Engineer: The target is suppressor of RPS4-RLD 1-like isoform X1 from Hibiscus syriacus, possibly just one domain: MLQMLKEDPTNPGSLILRGTAYALQREPEAAIADFTKTIQSKPSAVEAWRRRGRAQATLRKFIETIEDLTAALGFEPDSADILHERDSFFNPSL

The starting binder is a nanobody, numbered sequentially along its chain: DVQLQASGGGSVQAGGSLRLSCVASQNIIRVIFWGWYRQVPGSQRERVALIVKGFAEYAGSVEGRFTISRDNAKNSIYLQMNNLKPEDSAVYYCRAGEFKSYWGQGTQVTVSS

Predicted complex (target, then binder):
């Protein structure tokens, strides 16, 4: 699975899976790259925005985290789950 | 706070066109999303068209008929609505998000069959 994705990683669902695997392997830069590709091909993929935000936070890029979660809220403006997730990253950004 | 002013609503026959405008009272330096939502009484607001970090996205029901655009020099976004249908009738709201989110006043769109 992961090896095939590295050779042909254009499907948004496959990129989210590979990006998640990279994040679990503590490779947040590679995870961010895969989530970014997902967003470029399917900007409405709310899960890609959320997961990229989390990966940014592991790199202590809290402004970028809040920006990604805010983008997700543009697509789901009344989501309590996304609002609560963003609140968990207020320190030190806000 | 930033204020958003939406305009351009009105009444039109089915098949017609309207152009909505939304002007911000000051520059939104780090705008993350800026776009249009609509609401029929008794329903939740639904996303119509949104610009998120440079990407334009549309609700399936309006794709191919509506076009969102942004003019940074005028601190504005627009929604060009073509081939309007009665089911497009709603109050249309402009919303922008930075770290805070701002709603504009609604503008009514009414499409007669």
């Amino acid at each position: 699975m992961l090896q095939m994705l590295k050779e042909d990683p254009t499907n948004p669902g496959s990129l989210i899976l590979r990006g998640t695997a990279y994040a679990l392997q503590r490779e947040p830069e590679a995870a961010i790259a895969d989530f970014t590709k997902t967003i470029q091909s399917k900007p409405s993929a709310v899960e890609a925005w959320r997961r990229r935000g989390r990966a940014q936070a592991t790199l202590r890029k809290f402004i970028e985290t809040i920006e990604d979660l805010t983008a997700a809220l543009g697509f789901e403006p009344d989501s309590a789950d996304i609002l609560h997730e963003r609140d968990s990253f207020f320190n030190p950004s806000l | 706070d930033v204020q958003l002013q939406a305009s351009g609503g009105g009444s039109v026959q089915a098949g017609g066109s309207l152009r909505l405008s939304c002007v911000a009272s000051q520059n939104i330096i780090r705008v993350i999303f800026w776009g249009w939502y609509r609401q029929v009484p008794g329903s939740q607001r639904e996303r119509v068209a949104l610009i998120v970090k440079g990407f334009a996205e549309y609700a399936g029901s309006v794709e191919g008929r509506f076009t969102i655009s942004r003019d940074n020099a005028k601190n504005s976004i627009y929604l060009q609505m073509n081939n309007l249908k009665p089911e497009d009738s709603a109050v249309y709201y402009c919303r922008a998000g930075e770290f805070k989110s701002y709603w504009g006043q609604g503008t009514q769109v009414t499409v007669s069959s």

Where does it sit?

Analyst: On a mostly helical surface. Its CDR1 covers target Glu67, Thr70, Ala71 and Gly74. CDR2 reaches target Ile39, Gln40, Pro43, Ser44, Trp49 and Phe75, while CDR3 lies near target Arg86. All structures and outcomes here are model predictions, so experiments could disagree. Each mutant is compared with the reference, the best design so far.

Engineer: Should Lys53→Leu, in the binder's CDR2, bind worse than the reference?

Analyst: Yes, far worse, by prediction. Lys53 lies against target Trp49 and forms a salt bridge with Glu67, despite the like charge of nearby Arg52. Leucine yields no reliable pose, perhaps because this charged patch needs a polar partner.

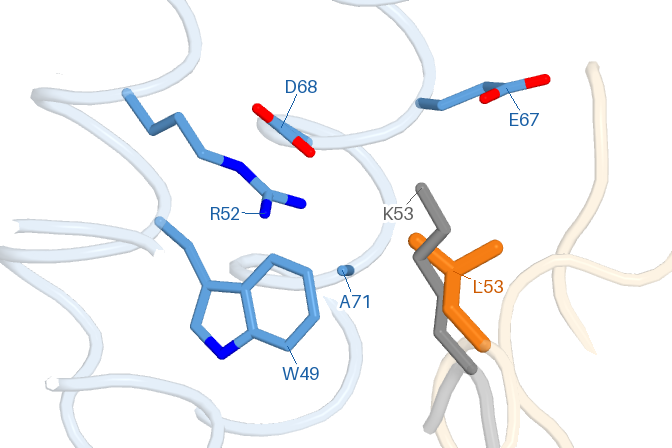
Lys53→Leu near target Trp49, Arg52 and Glu67, with the old side chain gray, the new one orange and target residues blue. In every panel, a dashed line is a polar contact in that particular model; the description keeps to bonds found in a majority of the models.

Engineer: With Glu57→Leu in CDR2 and Phe99→Gln in CDR3, does the binder attach better?

Analyst: No, it is predicted to attach far less well. Glu57 rests on target Pro43, Ser44 and Phe75, while Phe99 only grazes Arg86. The mutant cannot be placed confidently, and neither change can be blamed alone.

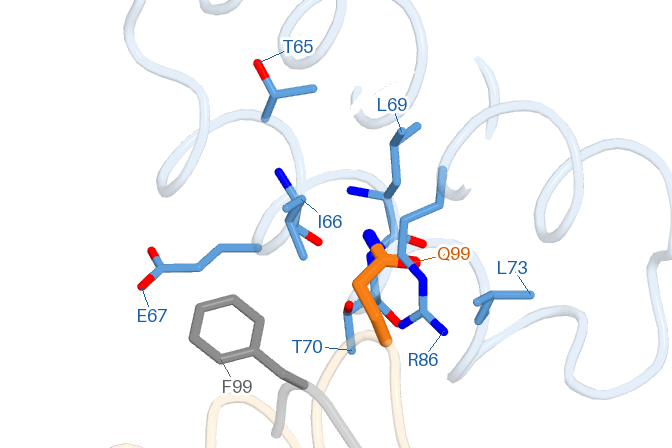
Phe99→Gln laid onto the earlier pose, near target Thr70, Leu73 and Arg86.

Engineer: Is Phe33→Leu in CDR1, together with Lys53→Leu, a stronger binder?

Analyst: No, a far weaker one in the model. The Phe33 ring covers target Thr70 and Gly74, but the mutant has no dependable pose. Lys53→Leu does that by itself, so we learn little about position 33.

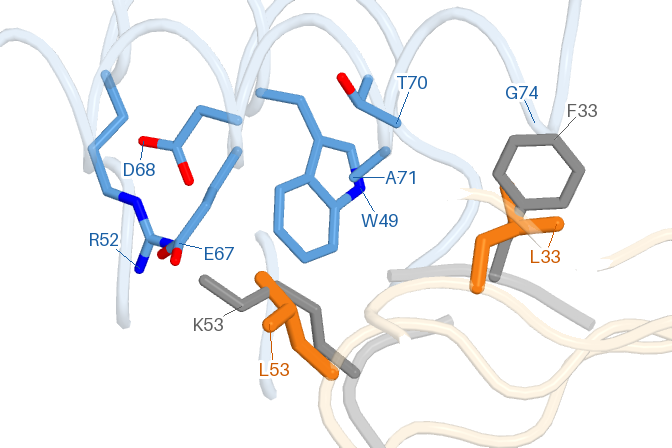
Phe33→Leu and Lys53→Leu with target Trp49, Glu67, Thr70 and Gly74.

Engineer: What do Phe33→Leu, Trp34→Met and Glu57→Asp together do to complex formation?

Analyst: It is predicted to be disfavoured. Binder Trp34, in CDR1, has no steady target contact, whereas the other two positions do. With no trustworthy pose, their effects cannot be separated.

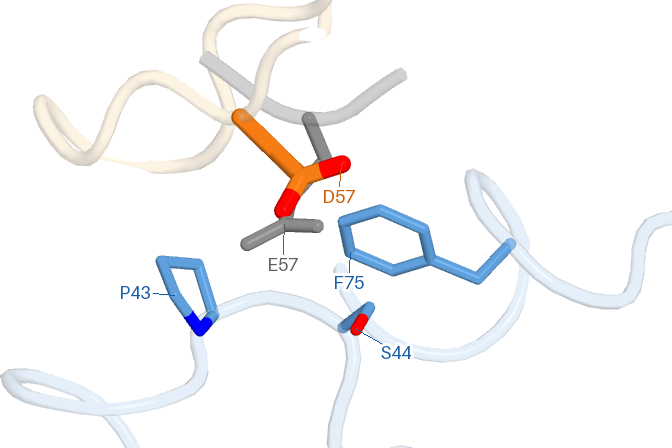
Glu57→Asp in the triple mutant, beside target Pro43, Ser44 and Phe75.

Engineer: Should Glu57→Asp alone bind worse than the reference?

Analyst: No, it should bind better, and it becomes the reference. Aspartate keeps the contact with target Phe75 while dropping Pro43 and Ser44. Fewer contacts don't explain a gain, though a shorter acid may fit more easily. The previous setback therefore seems to involve position 33 or 34.

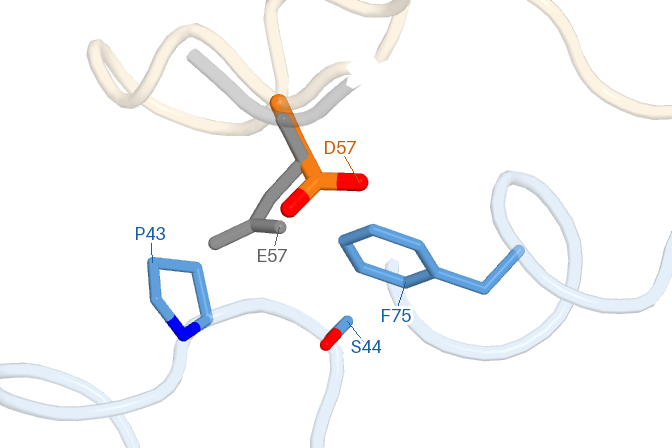
Glu57→Asp beside target Pro43, Ser44 and Phe75.

Engineer: Does Glu98→Thr, in CDR3, improve attachment?

Analyst: Yes, the model has it attaching better, so we keep it. Glu98 merely brushes target Thr70 and Arg86, while Thr98 makes a backbone hydrogen bond to Arg86. The smaller, neutral residue may let the loop settle closer.

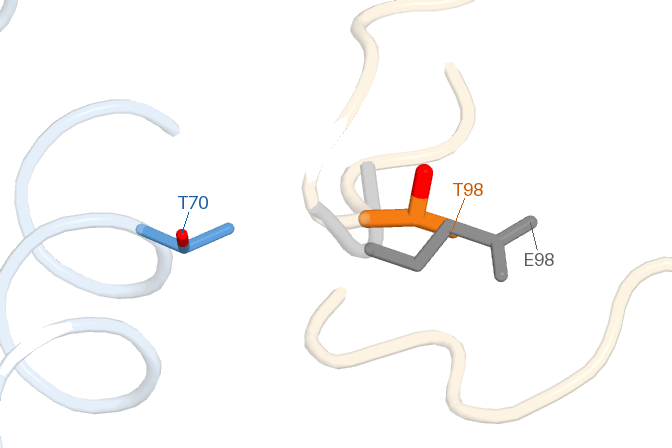
Glu98→Thr near target Thr70.

Engineer: Is Ile32→Val, in CDR1, a stronger binder?

Analyst: No, it is predicted to bind about as well, and Ile32 stays. Both branched side chains touch target Glu67, Thr70 and Ala71. A salt bridge from binder Lys53 to target Asp68 disappears at no apparent cost.

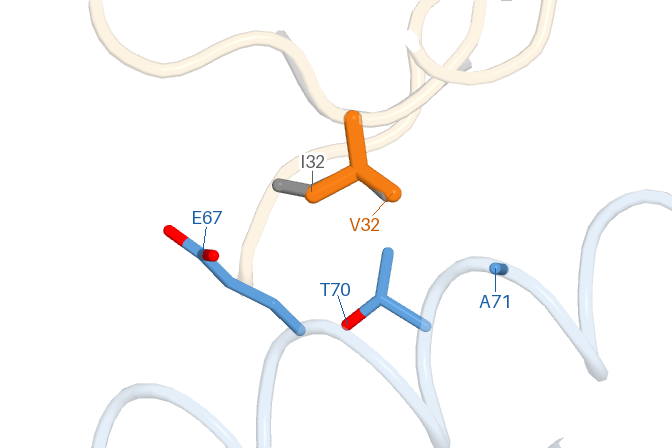
Ile32→Val against target Glu67, Thr70 and Ala71.

Engineer: What is the forecast for Arg30→Gly in CDR1 with Phe55→Leu in CDR2?

Analyst: Complex formation is predicted to be favoured, and both changes carry forward. Glycine gives up Arg30's salt bridge to target Glu67. Phe55 has no steady contact in the outgoing reference, whereas Leu55 meets target Pro43. Binder Asp57 gains target Ser44, and binder Arg95 loses Pro77. Leucine may fit that edge better, but the credit belongs to the pair.

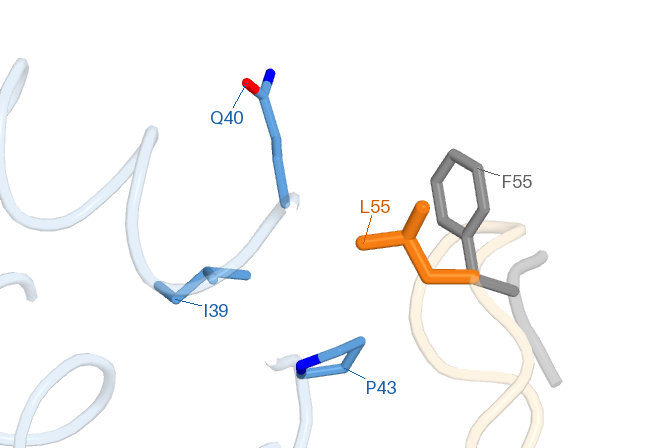
Phe55→Leu near target Ile39, Gln40 and Pro43.

Engineer: Should Ile32→Leu bind worse than the reference?

Analyst: Yes, the prediction is far worse. Leucine retains target Glu67 and Thr70 but loses Ala71, as does binder Val52. Isoleucine and valine both branch at the first side-chain carbon, so shape probably matters more here than hydrophobicity alone.

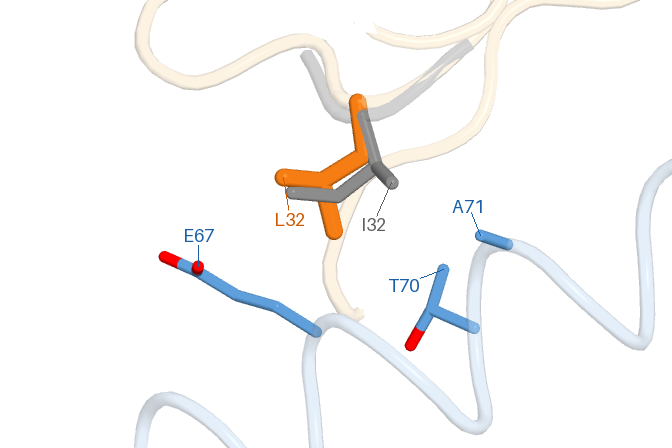
Ile32→Leu with target Glu67, Thr70 and Ala71.

Engineer: After Gly97→Leu and Phe99→Arg, both in CDR3, does it attach better?

Analyst: No, far less well in the model. Leu97 presses on target Thr70, which glycine hardly reaches. Arg99 keeps target Phe90 but lacks the backbone hydrogen bond to Arg86 that Phe99 now makes. Binder Phe33, Tyr37 and Leu50 lose their packing against target Thr70, Pro77 and Gly74, respectively.

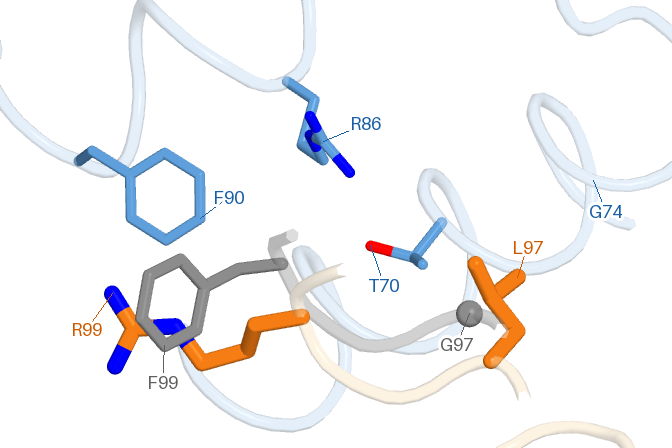
Gly97→Leu and Phe99→Arg with target Thr70, Gly74, Arg86 and Phe90.

Engineer: Is Ile29→Leu in CDR1, with Gly97→Leu, a stronger binder?

Analyst: No, it is computed to be much weaker. Neither residue at 29 steadily touches the target. Leu97 again takes target Thr70 as Phe33 loses it, and framework Tyr37 loses Pro77 and its hydrogen bond to the Gly74 backbone. Binder Arg95 picks up that bond, while Leu55 reaches target Gln40 and Asp57 hydrogen-bonds to Ser44.

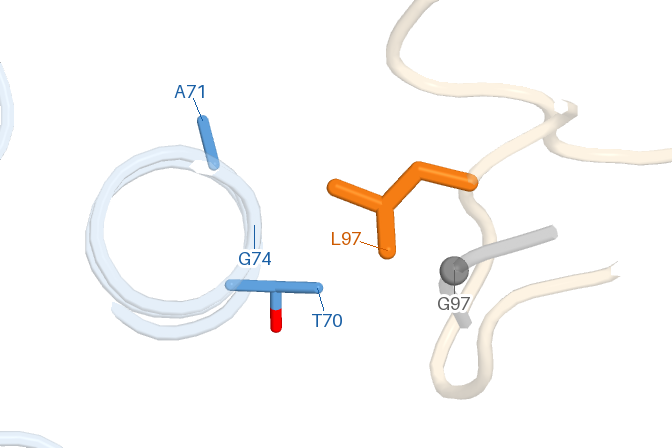
Gly97→Leu in the double mutant, near target Thr70, Ala71 and Gly74.

Engineer: And how does Gly97→Leu alone affect complex formation?

Analyst: It is predicted to be strongly disfavoured. Leucine contacts target Thr70 and Gly74, with the same gains and losses elsewhere as in the previous mutant. This change suffices for the setback, possibly because its bulk does not fit among the current neighbours.

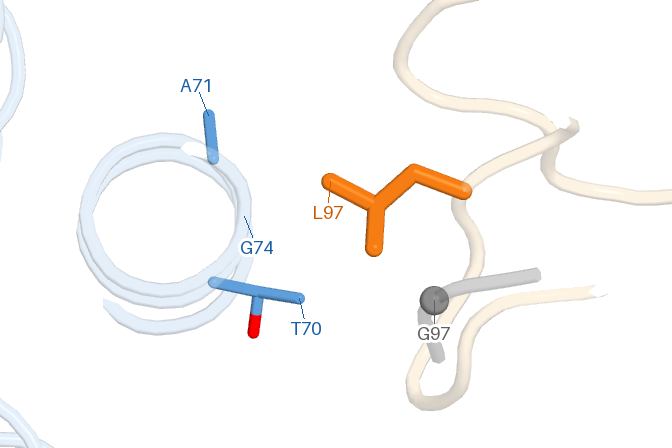
Gly97→Leu alone, near target Thr70, Ala71 and Gly74.

Engineer: Should Asp57→Met bind worse than the reference?

Analyst: Yes, it should bind far worse. Asp57 now touches target Pro43, Ser44 and Phe75, and methionine leaves no convincing pose. Together with the earlier leucine mutant, this suggests the spot prefers a short polar residue to a hydrophobic one.

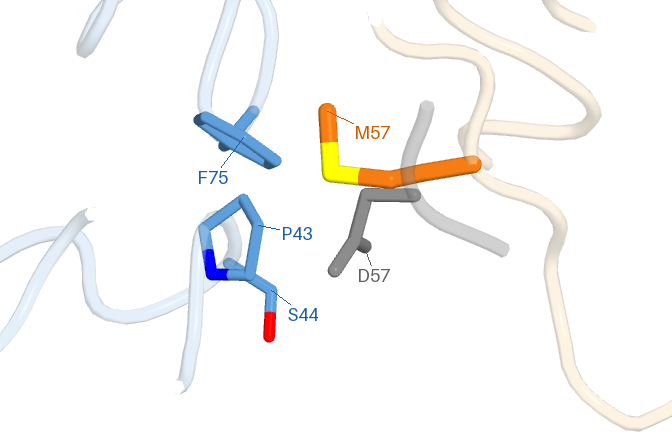
Asp57→Met beside target Pro43, Ser44 and Phe75.

Engineer: Do Phe33→Leu and Thr98→Asp make it attach better?

Analyst: No, attachment is predicted to be much poorer. Leu33 keeps target Thr70 and Gly74 but misses Leu73, which the ring reaches. Asp98 trades the backbone hydrogen bond to Arg86 for one to Thr70. Binder Lys53 and Leu55 gain target Trp49 and Ile39, and Asp57 loses Ser44. Either change could be responsible.

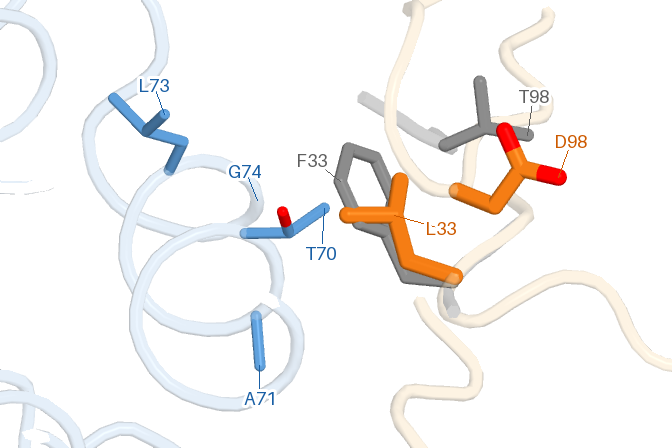
Phe33→Leu and Thr98→Asp near target Thr70, Leu73 and Gly74.

Engineer: Is Lys53→His a stronger binder?

Analyst: No, about equal in the model, so lysine stays. Histidine exchanges the salt bridge to target Glu67 for packing against Trp49, and binder Val52 loses target Ala71. The bridge thus looks dispensable, with a polar ring serving where leucine does not.

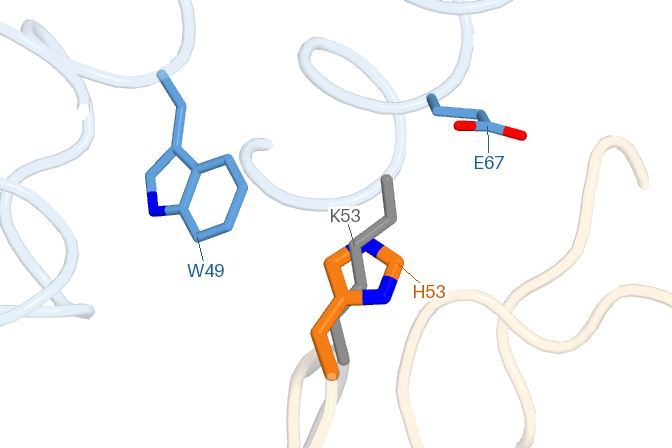
Lys53→His with target Trp49 and Glu67.

Engineer: What is expected of Phe99→Arg alone?

Analyst: It is predicted to leave complex formation essentially unaffected, and the reference stands. Both residues make the backbone hydrogen bond to target Arg86 and lie against Phe90. Arginine's long carbon stem can plausibly stand in for the ring.

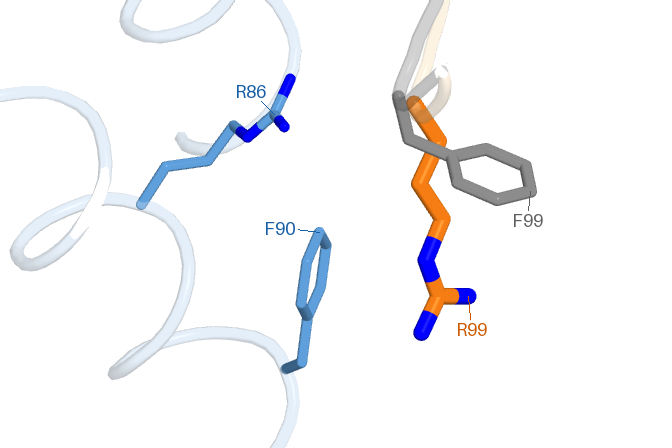
Phe99→Arg beside target Arg86 and Phe90.

Engineer: Should Trp34→Met, Gly97→Leu and Phe99→Arg together bind worse than the reference?

Analyst: No, they should bind better, and all three are kept. Leu97 contacts target Thr70, and Arg99 holds both Arg86 and Phe90. Binder Phe33 shifts from target Thr70 to Phe75, Lys53 gains Trp49 and Leu55 gains Ile39, although Tyr37 loses Gly74 and Pro77.

Only Trp34→Met separates this from the much poorer Gly97→Leu and Phe99→Arg pair, yet Met34 has no steady target contact. Removing the bulky tryptophan may give the binder room to accommodate Leu97, but the contacts don't establish that.

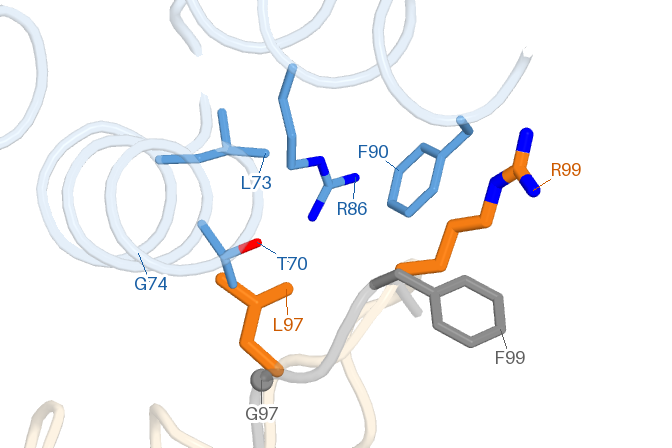
Gly97→Leu and Phe99→Arg in the triple mutant, with target Thr70, Arg86 and Phe90.

Engineer: After Thr98→Asp and Arg99→Leu, does it attach better?

Analyst: No, it is predicted to attach less well, and the reference is retained. Both positions keep their backbone hydrogen bonds to target Arg86, and Leu99 still meets Phe90. The contacts don't explain the decline, and neither change is isolated.

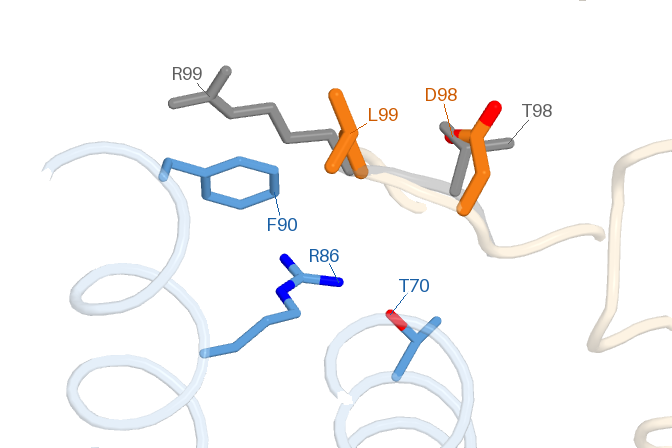
Thr98→Asp and Arg99→Leu near target Thr70, Arg86 and Phe90.

Engineer: Which design comes out best overall?

Analyst: The one carrying Arg30→Gly, Trp34→Met, Phe55→Leu, Glu57→Asp, Gly97→Leu, Glu98→Thr and Phe99→Arg. It has a confidently modelled interface and is predicted to bind far better than the start: DVQLQASGGGSVQAGGSLRLSCVASQNIIGVIFMGWYRQVPGSQRERVALIVKGLADYAGSVEGRFTISRDNAKNSIYLQMNNLKPEDSAVYYCRALTRKSYWGQGTQVTVSS

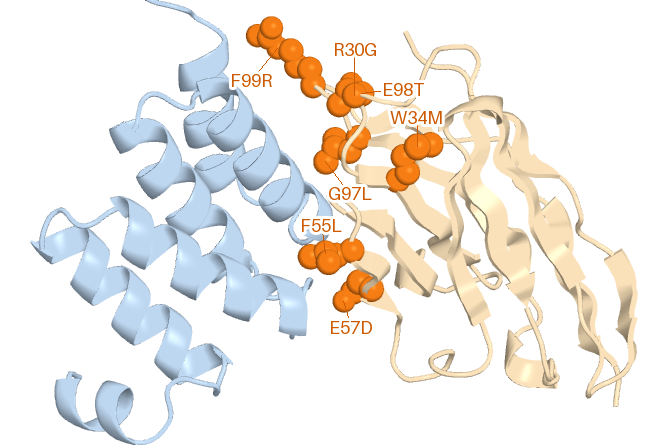
The final complex, with the target pale blue, the binder pale orange and side chains that differ from the start as orange spheres.

Engineer: So what does this target want from a binder?

Analyst: The predictions favour hydrophobic cover for target Ala71, Gly74 and Phe75, shared among binder Ile32, Phe33, Leu50 and Val52. Position 32 suits isoleucine or valine. Phenylalanine is the safer choice at 33, although leucine there appears only alongside other changes.

Around that core, they favour lysine or histidine at 53, facing target Trp49 and Glu67, and aspartate at 57, by Pro43 and Phe75. Leu55 meets target Ile39 and Pro43. In CDR3, Arg95 hydrogen-bonds to the target's Gly74 backbone, while Thr98 and Arg99 hold Arg86 through backbone hydrogen bonds. Either arginine or phenylalanine at 99 can cover target Phe90.

The predictions argue against leucine at 32 or 53, methionine at 57, and probably an acid at 98. Leucine at 97 is favoured only in the combination that includes Met34, so avoid it while Trp34 remains.